Q: A tryptophan, with its broad indole ring, stands out on the helical site of this target, a TPR repeat-containing protein from Chloroflexota. The binder is a nanobody.

Target: MSERAAAHIDRGWELHAQRQYEQAIEEFRKAIEVDGNAIDAYYGLGLAAKAAGRKETAIAAFEKVLTLLPTVEDRGKAQILSRLTQAHLQWLRGSNGEA

Starting nanobody: DVQLVESGGGLVQPGGSLRLSCVASGFTIGNEHMGWVRQAPGKGLEWVSYILIDGRTYYADSVEGRFAISRDNAKNTLYLQMNRLKPEDTAVYYCAKEYLFIYGSFRGPSLIAGQGTQVTVSS

Co-folded model of the target and the binder:
């Protein structure tokens, strides 16, 4: 992952922590423009979109995380990320996904 | 605003027990992955335990079998039951929202946590 993509991801997380969710979404999207396979950026986009109430955007981002899981070399971390992501998707798709 | 308030820390002898509490406001803890992290004096943050939205629980190897994470969604409160405490468990313990990632090539969320509660295990 390039330094430009990493910088956007870090900035996205800072904005997310400040509850500036729309701006965080923009930074994660910029990271994805730089590296379309940046799994970290898709996870961040999913969280920021979920917090912003952008349900469809969050679902699409988390689905992309699952698609990219085979590219994660550390299979233990991939399993953890899979668990985190699937739980978010289940919540968003209706079991407890009310805004 | 989002707030997390940890409590329940204290001074305890080796082998003792403590129960930490974390009261959340500004969000519903049952809708988030939640966890406990700790910071020993002069050390970095170490993840301790986490609970997923769906209720599944996970523990660091150093605490598995001794600590139990739980939550009470009606009280919007997260708990950490700590048994058979050891001097190496001495740390400030933080309740954290969505801080579940293990370091490596993955860049995860910034820490969103309370002010912490001190646990000191000393003979």
């Amino acid at each position: 992952m390039s330094e430009r993509a990493a910088a956007h991801i870090d900035r996205g997380w800072e904005l997310h922590a400040q509850r500036q969710y729309e701006q965080a979404i923009e930074e994660f999207r910029k990271a994805i423009e730089v590296d379309g396979n940046a799994i970290d950026a898709y996870y961040g986009l999913g969280l920021a979109a979920k917090a912003a109430g952008r349900k469809e955007t969050a679902i699409a981002a988390f689905e992309k995380v699952l698609t990219l899981l085979p590219t994660v070399e550390d299979r233990g971390k991939a399993q953890i990320l899979s668990r985190l992501t699937q739980a978010h998707l289940q919540w968003l798709r209706g079991s407890n996904g009310e805004a | 605003d989002v707030q997390l308030v940890e409590s329940g820390g204290g001074l305890v002898q080796p082998g003792g027990s403590l129960r930490l509490s974390c009261v959340a406001s500004g969000f519903t803890i049952g809708n988030e992955h939640m966890g406990w992290v700790r910071q020993a004096p002069g050390k970095g943050l170490e993840w301790v335990s986490y609970i997923l939205i769906d209720g599944r629980t996970y523990y660091a190897d150093s605490v598995e079998g001794r600590f139990a994470i739980s939550r009470d969604n009606a009280k919007n409160t997260l708990y950490l039951q700590m048994n058979r405490l050891k001097p190496e468990d001495t740390a400030v313990y933080y309740c954290a929202k969505e801080y579940l990632f293990i370091y490596g090539s993955f860049r995860g969320p910034s820490l969103i946590a309370g002010q912490g509660t001190q646990v000191t295990v000393s003979s």

How should I read the comparisons?

A: Structures and binding effects are all model predictions, so experiments might show something different. Each candidate is made from the incumbent, the best design so far, and compared with it. Numbering is sequential, with no antibody scheme, and residues are the nanobody's unless marked as the target's.

Q: Glu32, in CDR1, has no steady contact with the target. Will the target be bound less tightly after Glu32 to Leu?

A: No, more tightly, as predicted, and the swap is kept. Leu32 has no steady contact either, but Tyr99 gains packing on target Tyr43, while Asp1 loses its salt bridge to target Arg19. Removing the charge may help indirectly, by resettling nearby loops.

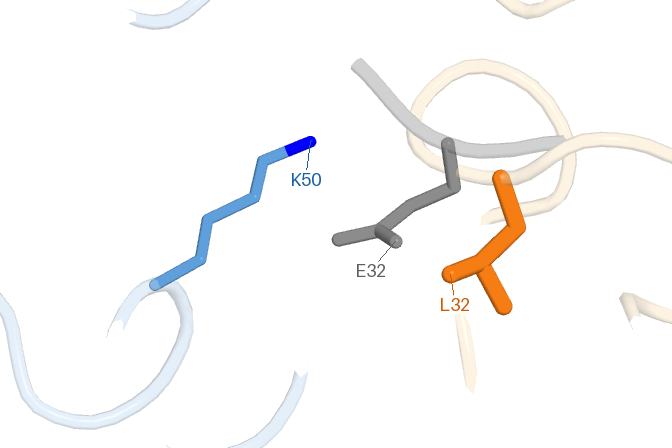
Glu32 to Leu near target Lys50, with the old side chain gray, the new one orange and the target blue. These views use one predicted model apiece and draw its polar contacts as dashes; the text goes by what most predictions agree on, which may be fewer bonds.

Q: In CDR3, Phe101 rests on target Leu84 and Gly104 has no lasting partner. What is the binding consequence of Phe101 to Leu with Gly104 to Leu?

A: Reduced predicted binding. Leu101 meets target Trp13 and Tyr43, and Leu104 reaches target Lys77, Ile80 and Leu81, but Tyr99 leaves target Tyr43. The loop seems to rearrange into a poorer fit despite the added hydrophobic contact.

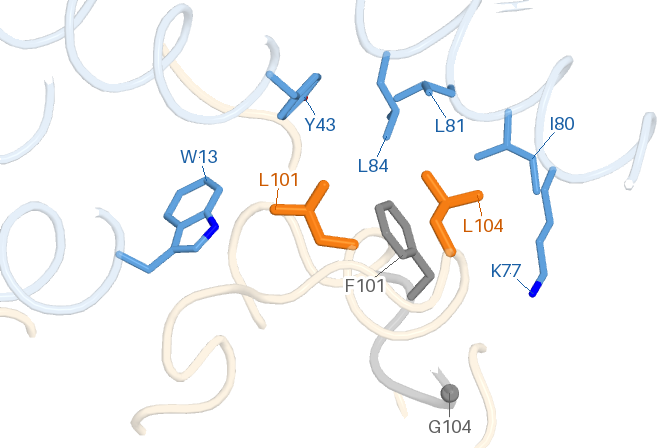
Phe101 to Leu and Gly104 to Leu among target Trp13, Tyr43, Ile80 and Leu84, with the old binder overlaid on the new pose.

Q: Tyr50, at the start of CDR2, lies against target Ile80 and hydrogen-bonds to target Arg83. Glu98, in CDR3, hydrogen-bonds to target Tyr43 and His88 and touches target Leu47. Is binding preserved with Tyr50 to His and Glu98 to Asp?

A: No, it is predicted to be greatly reduced, and the binder cannot be placed reliably. Both replacements are shorter and may fall short of their hydrogen-bond partners.

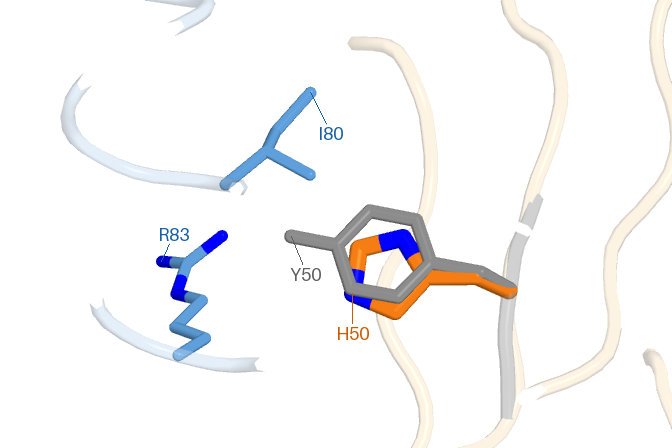
Tyr50 to His beside target Ile80 and Arg83, overlaid on the incumbent's pose.

Q: In CDR3, Tyr103 leans on target Lys77, while Ser105 holds no steady contact. Is the candidate with Tyr103 to Glu and Ser105 to Thr stronger or weaker than the incumbent?

A: Much weaker, by prediction, with no dependable pose. Glutamate might seem a natural partner for lysine, but a ring against the lysine's hydrocarbon stem may matter more. The threonine could also contribute.

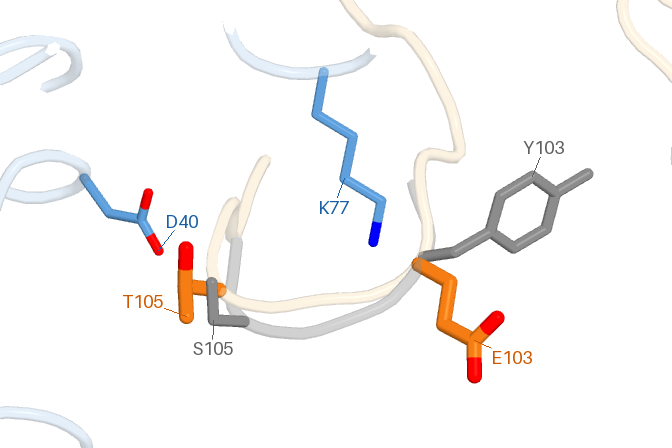
Tyr103 to Glu and Ser105 to Thr near target Asp40 and Lys77.

Q: Asn31, in CDR1, only grazes target Lys50, and Ser110, in CDR3, has no regular partner. Is Asn31 to Asp with Ser110 to Lys deleterious to binding?

A: No, the pair is predicted to be advantageous, and both swaps carry forward. Asp31 brushes target Lys50 and His88, Lys110 makes no steady contact, and Val2 settles on target Ala17. Attraction between Asp31 and target Lys50 is plausible, but neither swap can be credited alone.

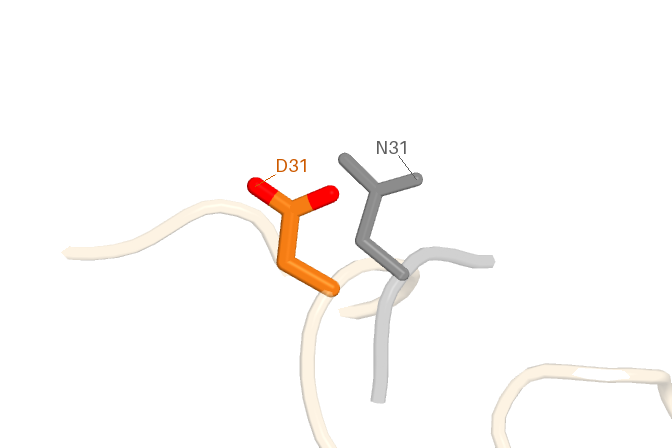
Asn31 to Asp, with no target residue close enough to draw.

Q: Glu98 still bonds to target Tyr43 and His88 and touches target Leu47, while Ile102, further along CDR3, sits on target Ile80. Is this a worse binder after Glu98 to Arg and Ile102 to His?

A: Yes, it is expected to bind far worse, and no trustworthy pose emerges. Arginine replaces a hydrogen-bond acceptor with a long, positive donor, and histidine brings polarity to a hydrophobic contact. Either could be responsible.

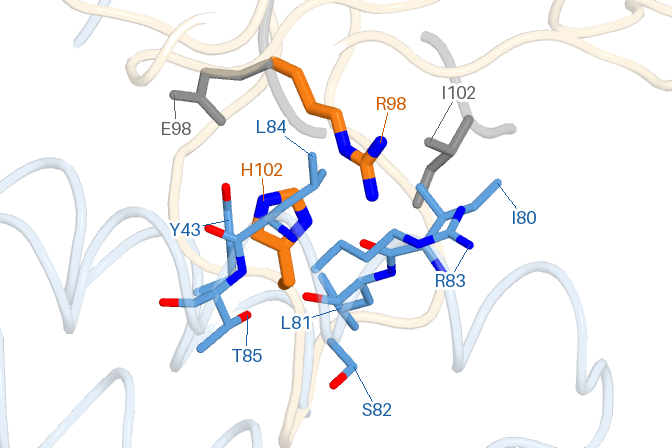
Glu98 to Arg and Ile102 to His near target Tyr43, Ile80 and Leu84, overlaid on the incumbent's pose.

Q: His33, in CDR1, nestles against target Leu84 and His88, hydrogen-bonding to the former's backbone and to the latter. Tyr103 touches target Lys77. Will the target be bound less tightly after His33 to Trp and Tyr103 to Ile?

A: Yes, far less tightly in the prediction, which leaves the binder's position uncertain. Tryptophan may be too large for the histidine's niche, though losing the Tyr103 ring may also hurt.

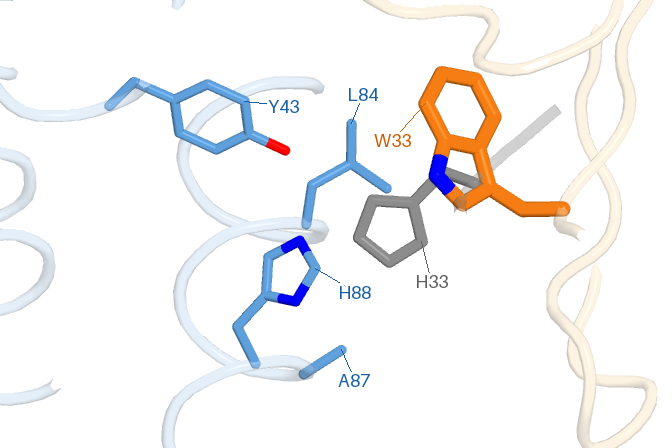
His33 to Trp among target Tyr43, Leu84, Ala87 and His88.

Q: What is the binding consequence of Tyr103 to Leu alone, at that contact with target Lys77?

A: Reduced binding, as modelled. Leu103 touches target Lys77, Ile80 and Leu81, but the pose shifts. Asp31 gains hydrogen bonds to target Lys50 and Trp91, while Trp47 and Tyr50 come off target Ile80. The new contacts apparently fail to repay the displaced ones.

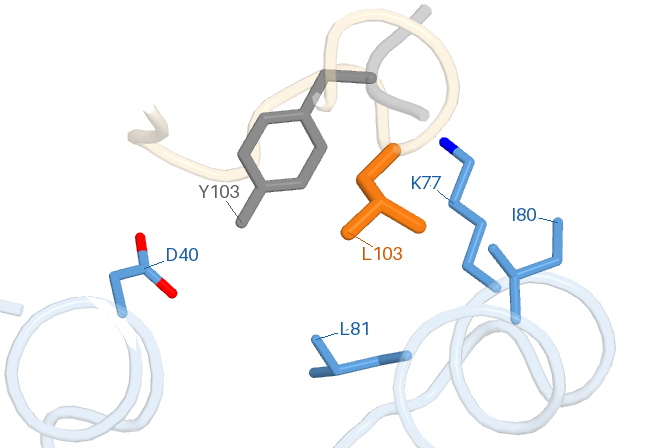
Tyr103 to Leu near target Asp40, Lys77, Ile80 and Leu81.

Q: In the incumbent, Tyr50 covers target Ile80 and Leu84 and hydrogen-bonds to target Arg83. Is binding preserved with Tyr50 to Leu?

A: No, predicted binding falls sharply. Leu50 makes no steady contact, and Phe101 loses target Leu84, Tyr99 target Asp40, and Val2 target Ala17. Hydrophobicity alone seems insufficient without tyrosine's reach and hydroxyl.

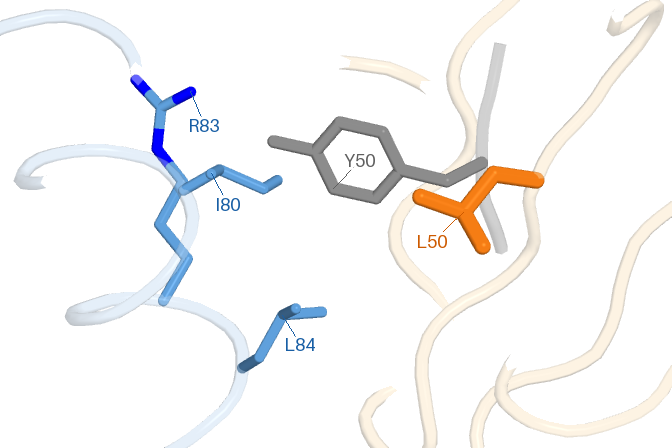
Tyr50 to Leu beside target Ile80, Arg83 and Leu84.

Q: Tyr58, at the far edge of CDR2, lies against target Arg83. Is the Tyr58 to Gln candidate stronger or weaker than the incumbent?

A: Far weaker, as computed. Gln58 only skims target Arg83, Tyr50 loses its hydrogen bond there, and Tyr99 leaves target Asp40 and Tyr43, though Leu52 gains target Ala87. The ring may hold the arginine in place for Tyr50.

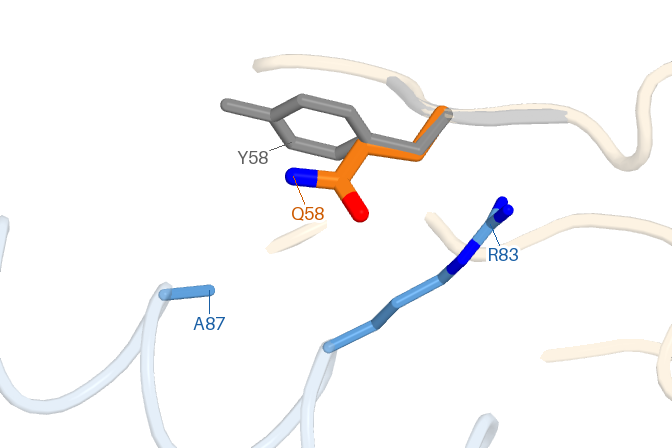
Tyr58 to Gln near target Arg83 and Ala87, with the old binder overlaid on the new pose.

Q: Gly108 and Pro109, in CDR3, have no steady target contacts in the incumbent. Is Gly108 to Leu with Pro109 to Leu deleterious?

A: No, it is advantageous for predicted binding, and this candidate becomes the incumbent. Leu108 packs against target Asp10 and Trp13, while Leu109 finds no lasting partner. Leu100 gains target Trp13, Leu111 target Glu14, and Val2 target Arg19, although Tyr103 leaves target Lys77. Covering the indole probably helps, and removing proline may let the loop adjust.

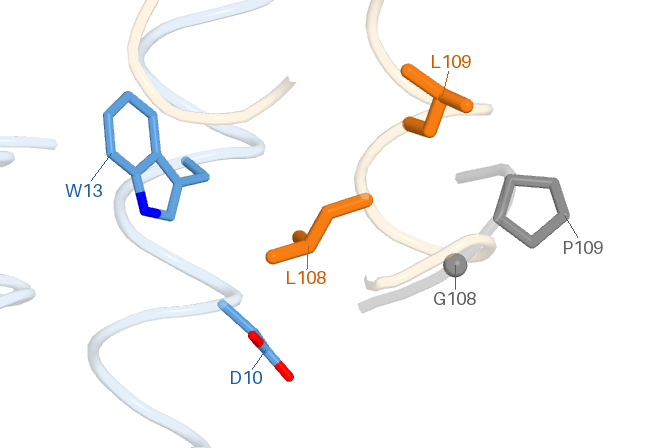
Gly108 to Leu and Pro109 to Leu by target Asp10 and Trp13, with the old binder overlaid on the new pose.

Q: Tyr99 now sits among target Trp13, Asp40, Tyr43 and Leu81, and Tyr50 still engages target Ile80, Arg83 and Leu84. Is this a worse binder after Tyr50 to Ile and Tyr99 to Arg?

A: Yes, it is predicted to bind much worse, without a reliable pose. Isoleucine probably shares leucine's shortcomings at position 50, and arginine may suit the largely hydrophobic pocket poorly, even with target Asp40 nearby.

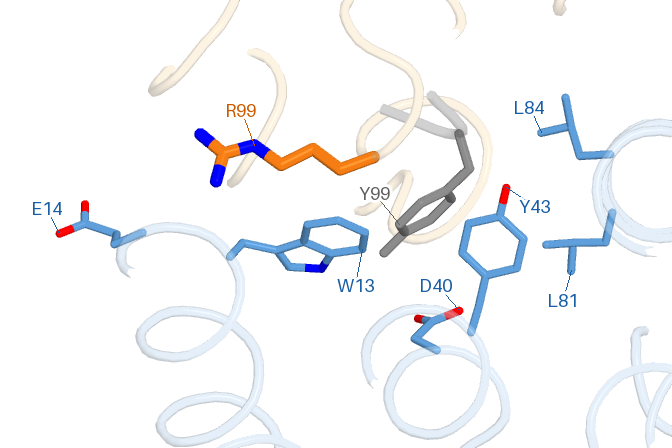
Tyr99 to Arg among target Trp13, Asp40, Tyr43 and Leu81.

Q: Next to Tyr99 in that pocket, Leu100 touches target Trp13. Will the target be bound less tightly after Tyr99 to Trp and Leu100 to Ile?

A: Yes, much less tightly, as modelled. Trp99 keeps target Trp13 but otherwise turns to target His16 and Leu47. Ile100 has no steady contact, and Leu108 loses target Asp10. The larger ring may not fit the pocket, and isoleucine's branching near the backbone may disturb the loop.

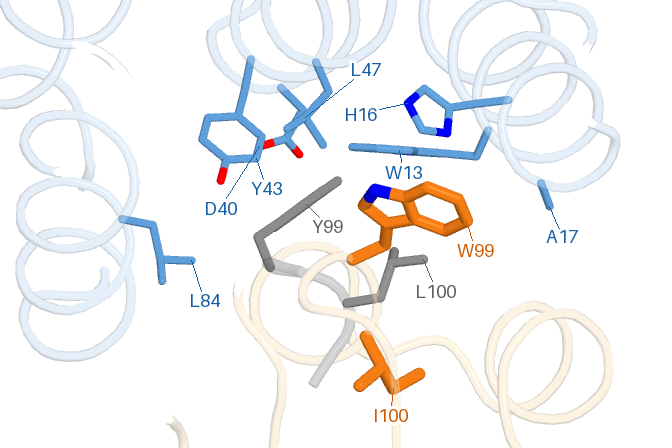
Tyr99 to Trp and Leu100 to Ile near target Trp13, His16, Asp40, Tyr43 and Leu47.

Q: Ile53, in CDR2, fits against target Ala87, His88 and Trp91. Summarise the binding consequence of Ile53 to Thr.

A: Reduced predicted binding. Thr53 holds none of those contacts steadily, suggesting that it is too small and polar for this patch.

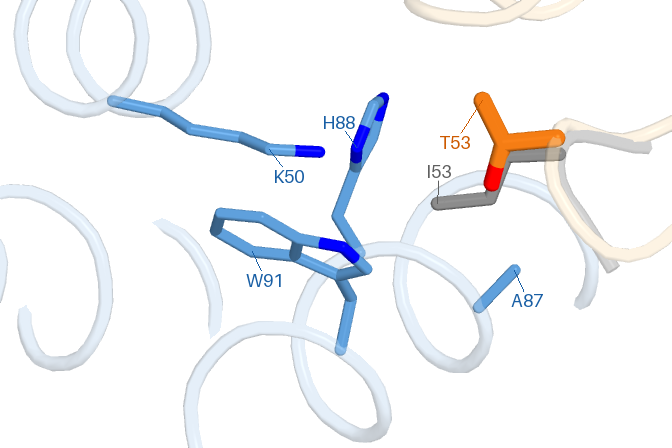
Ile53 to Thr beside target Ala87, His88 and Trp91.

Q: His33 packs and hydrogen-bonds at target Leu84 and His88, while Asp54, in CDR2, just brushes target Ala87 and Gln90. Is binding preserved with His33 to Asn and Asp54 to Gly?

A: No, the prediction has it reduced. Asn33 retains the hydrogen bonds and the packing on target Leu84, but not the packing on target His88. Gly54 has no steady contact, and Leu52 gains target Arg83 and Leu84. The histidine ring may matter beyond its hydrogen bonds, or glycine may loosen CDR2.

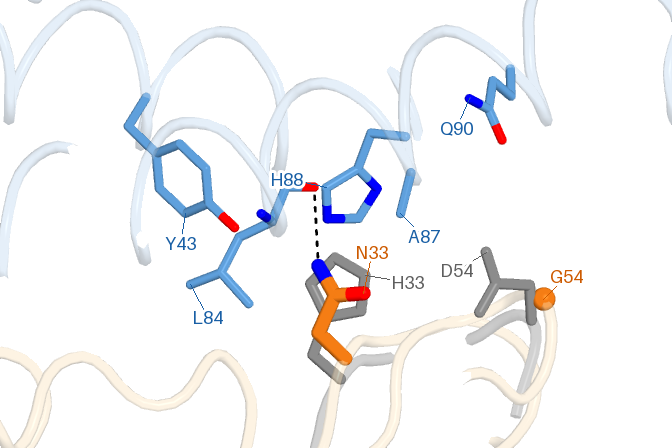
His33 to Asn and Asp54 to Gly near target Leu84, Ala87, His88 and Gln90.

Q: Returning to the ring against target Arg83, is the Tyr58 to Val candidate stronger or weaker than the incumbent?

A: Much weaker, by prediction. Val58 still packs against target Arg83, yet Tyr50 loses its hydrogen bond there, just as with glutamine at 58. Val2 also leaves target Arg19, and Ile53 target Ala87. Merely touching the arginine seems not to orient it.

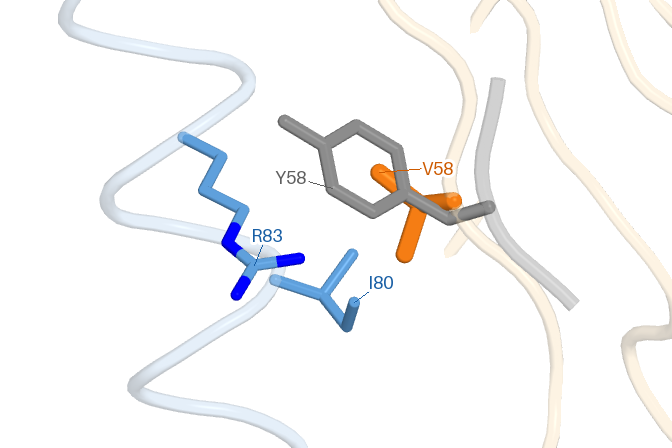
Tyr58 to Val beside target Ile80 and Arg83.

Q: Tyr99 fills its pocket beside target Trp13, and Leu108 covers target Asp10 and Trp13. Is Tyr99 to Lys with Leu108 to Ala deleterious?

A: Yes, deleterious to computed binding. Lys99 keeps only target Trp13, Ala108 has no steady contact, and Leu100 slips off that tryptophan. Ile102 moves from target Ile80 to target Tyr43. Thinner packing around the indole is a likely cause.

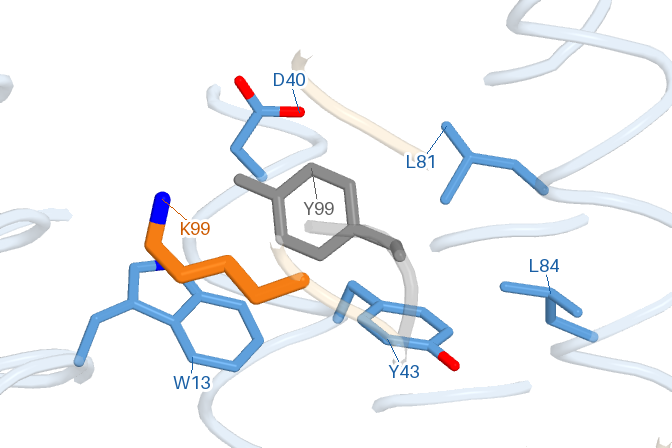
Tyr99 to Lys among target Trp13, Asp40, Tyr43 and Leu81.

Q: Ile53 meets target Ala87, His88 and Trp91, while Leu108 meets target Asp10 and Trp13. Is this a worse binder after Ile53 to Asp and Leu108 to Gly?

A: Yes, it is expected to bind far worse, and no convincing pose is found. The swaps probably strip hydrophobic cover from each of the target's tryptophan patches, and aspartate would be costly to bury.

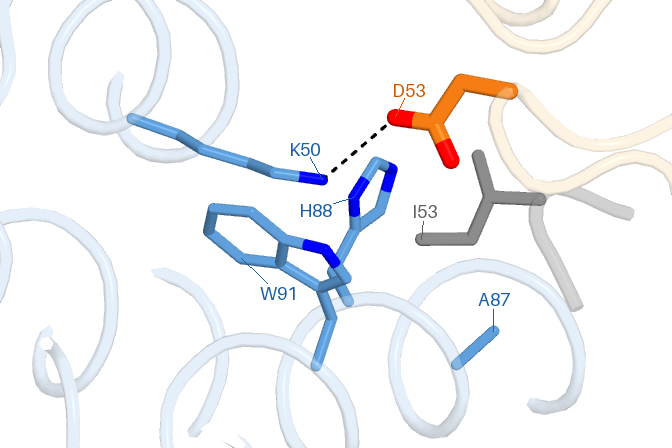
Ile53 to Asp near target Lys50, Ala87, His88 and Trp91.

Q: With Tyr99 against target Trp13, Asp40, Tyr43 and Leu81, and Leu108 against target Asp10 and Trp13, will binding be less tight after Tyr99 to Phe and Leu108 to Val?

A: Yes, far less tight, as predicted. Val108 keeps leucine's partners, but Phe99 merely grazes target Leu84, and Ile53 loses target Ala87 and His88. The tyrosine hydroxyl may help seat the ring, although no hydrogen bond from it is evident and the valine's effect is not separated.

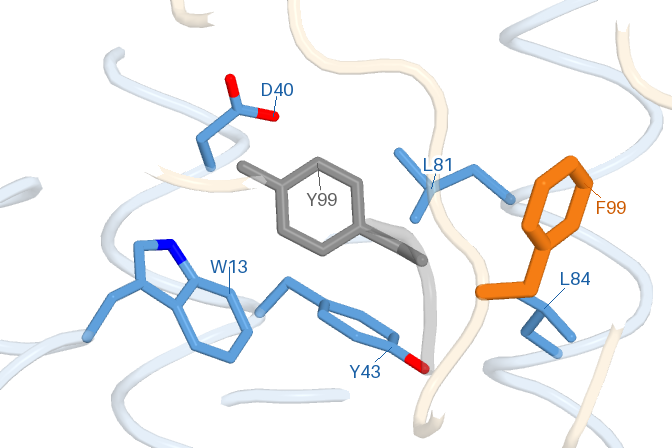
Tyr99 to Phe among target Trp13, Asp40, Tyr43, Leu81 and Leu84.

Q: Which design comes out best overall?

A: The one combining Asn31 to Asp, Glu32 to Leu, Gly108 to Leu, Pro109 to Leu and Ser110 to Lys. It is predicted to bind far better than the start, with a confidently modelled interface in which Leu32 touches target Leu47.

Its sequence: DVQLVESGGGLVQPGGSLRLSCVASGFTIGDLHMGWVRQAPGKGLEWVSYILIDGRTYYADSVEGRFAISRDNAKNTLYLQMNRLKPEDTAVYYCAKEYLFIYGSFRLLKLIAGQGTQVTVSS

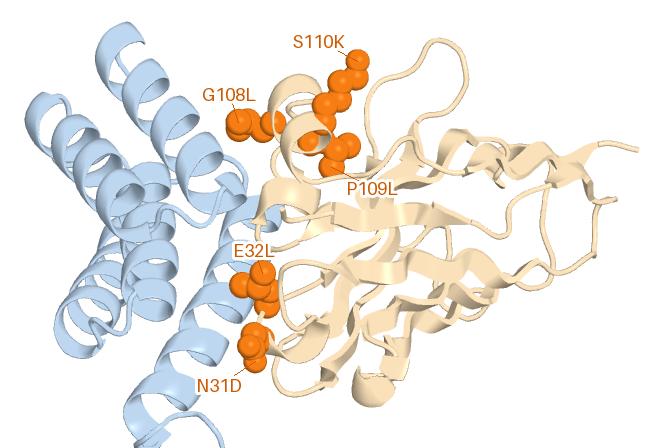
The whole final complex, with the target pale blue, the binder pale orange and side chains that differ from the start as orange spheres.

Q: What does this target want from a binder?

A: The predictions favor hydrophobic cover for its tryptophans: Tyr99, Leu100 and Leu108 around target Trp13, and Ile53 against target Trp91. They favor tyrosines at 50 and 58 around target Arg83, with Tyr50 also covering target Ile80 and Leu84. Polar contacts come from His33 at target Leu84 and His88, Glu98 at target Tyr43 and His88, and Arg107 in a salt bridge with target Asp10. Position 32 does better with leucine than glutamate, and 103 with tyrosine than leucine.

They disfavor non-aromatic replacements at 50 or 58 and small polar residues at 53. Changing His33, Glu98 or Tyr99, even conservatively, also looks costly, though that evidence comes from paired swaps. The predicted gains come from positions that had little or no target contact, with the established anchors left in place.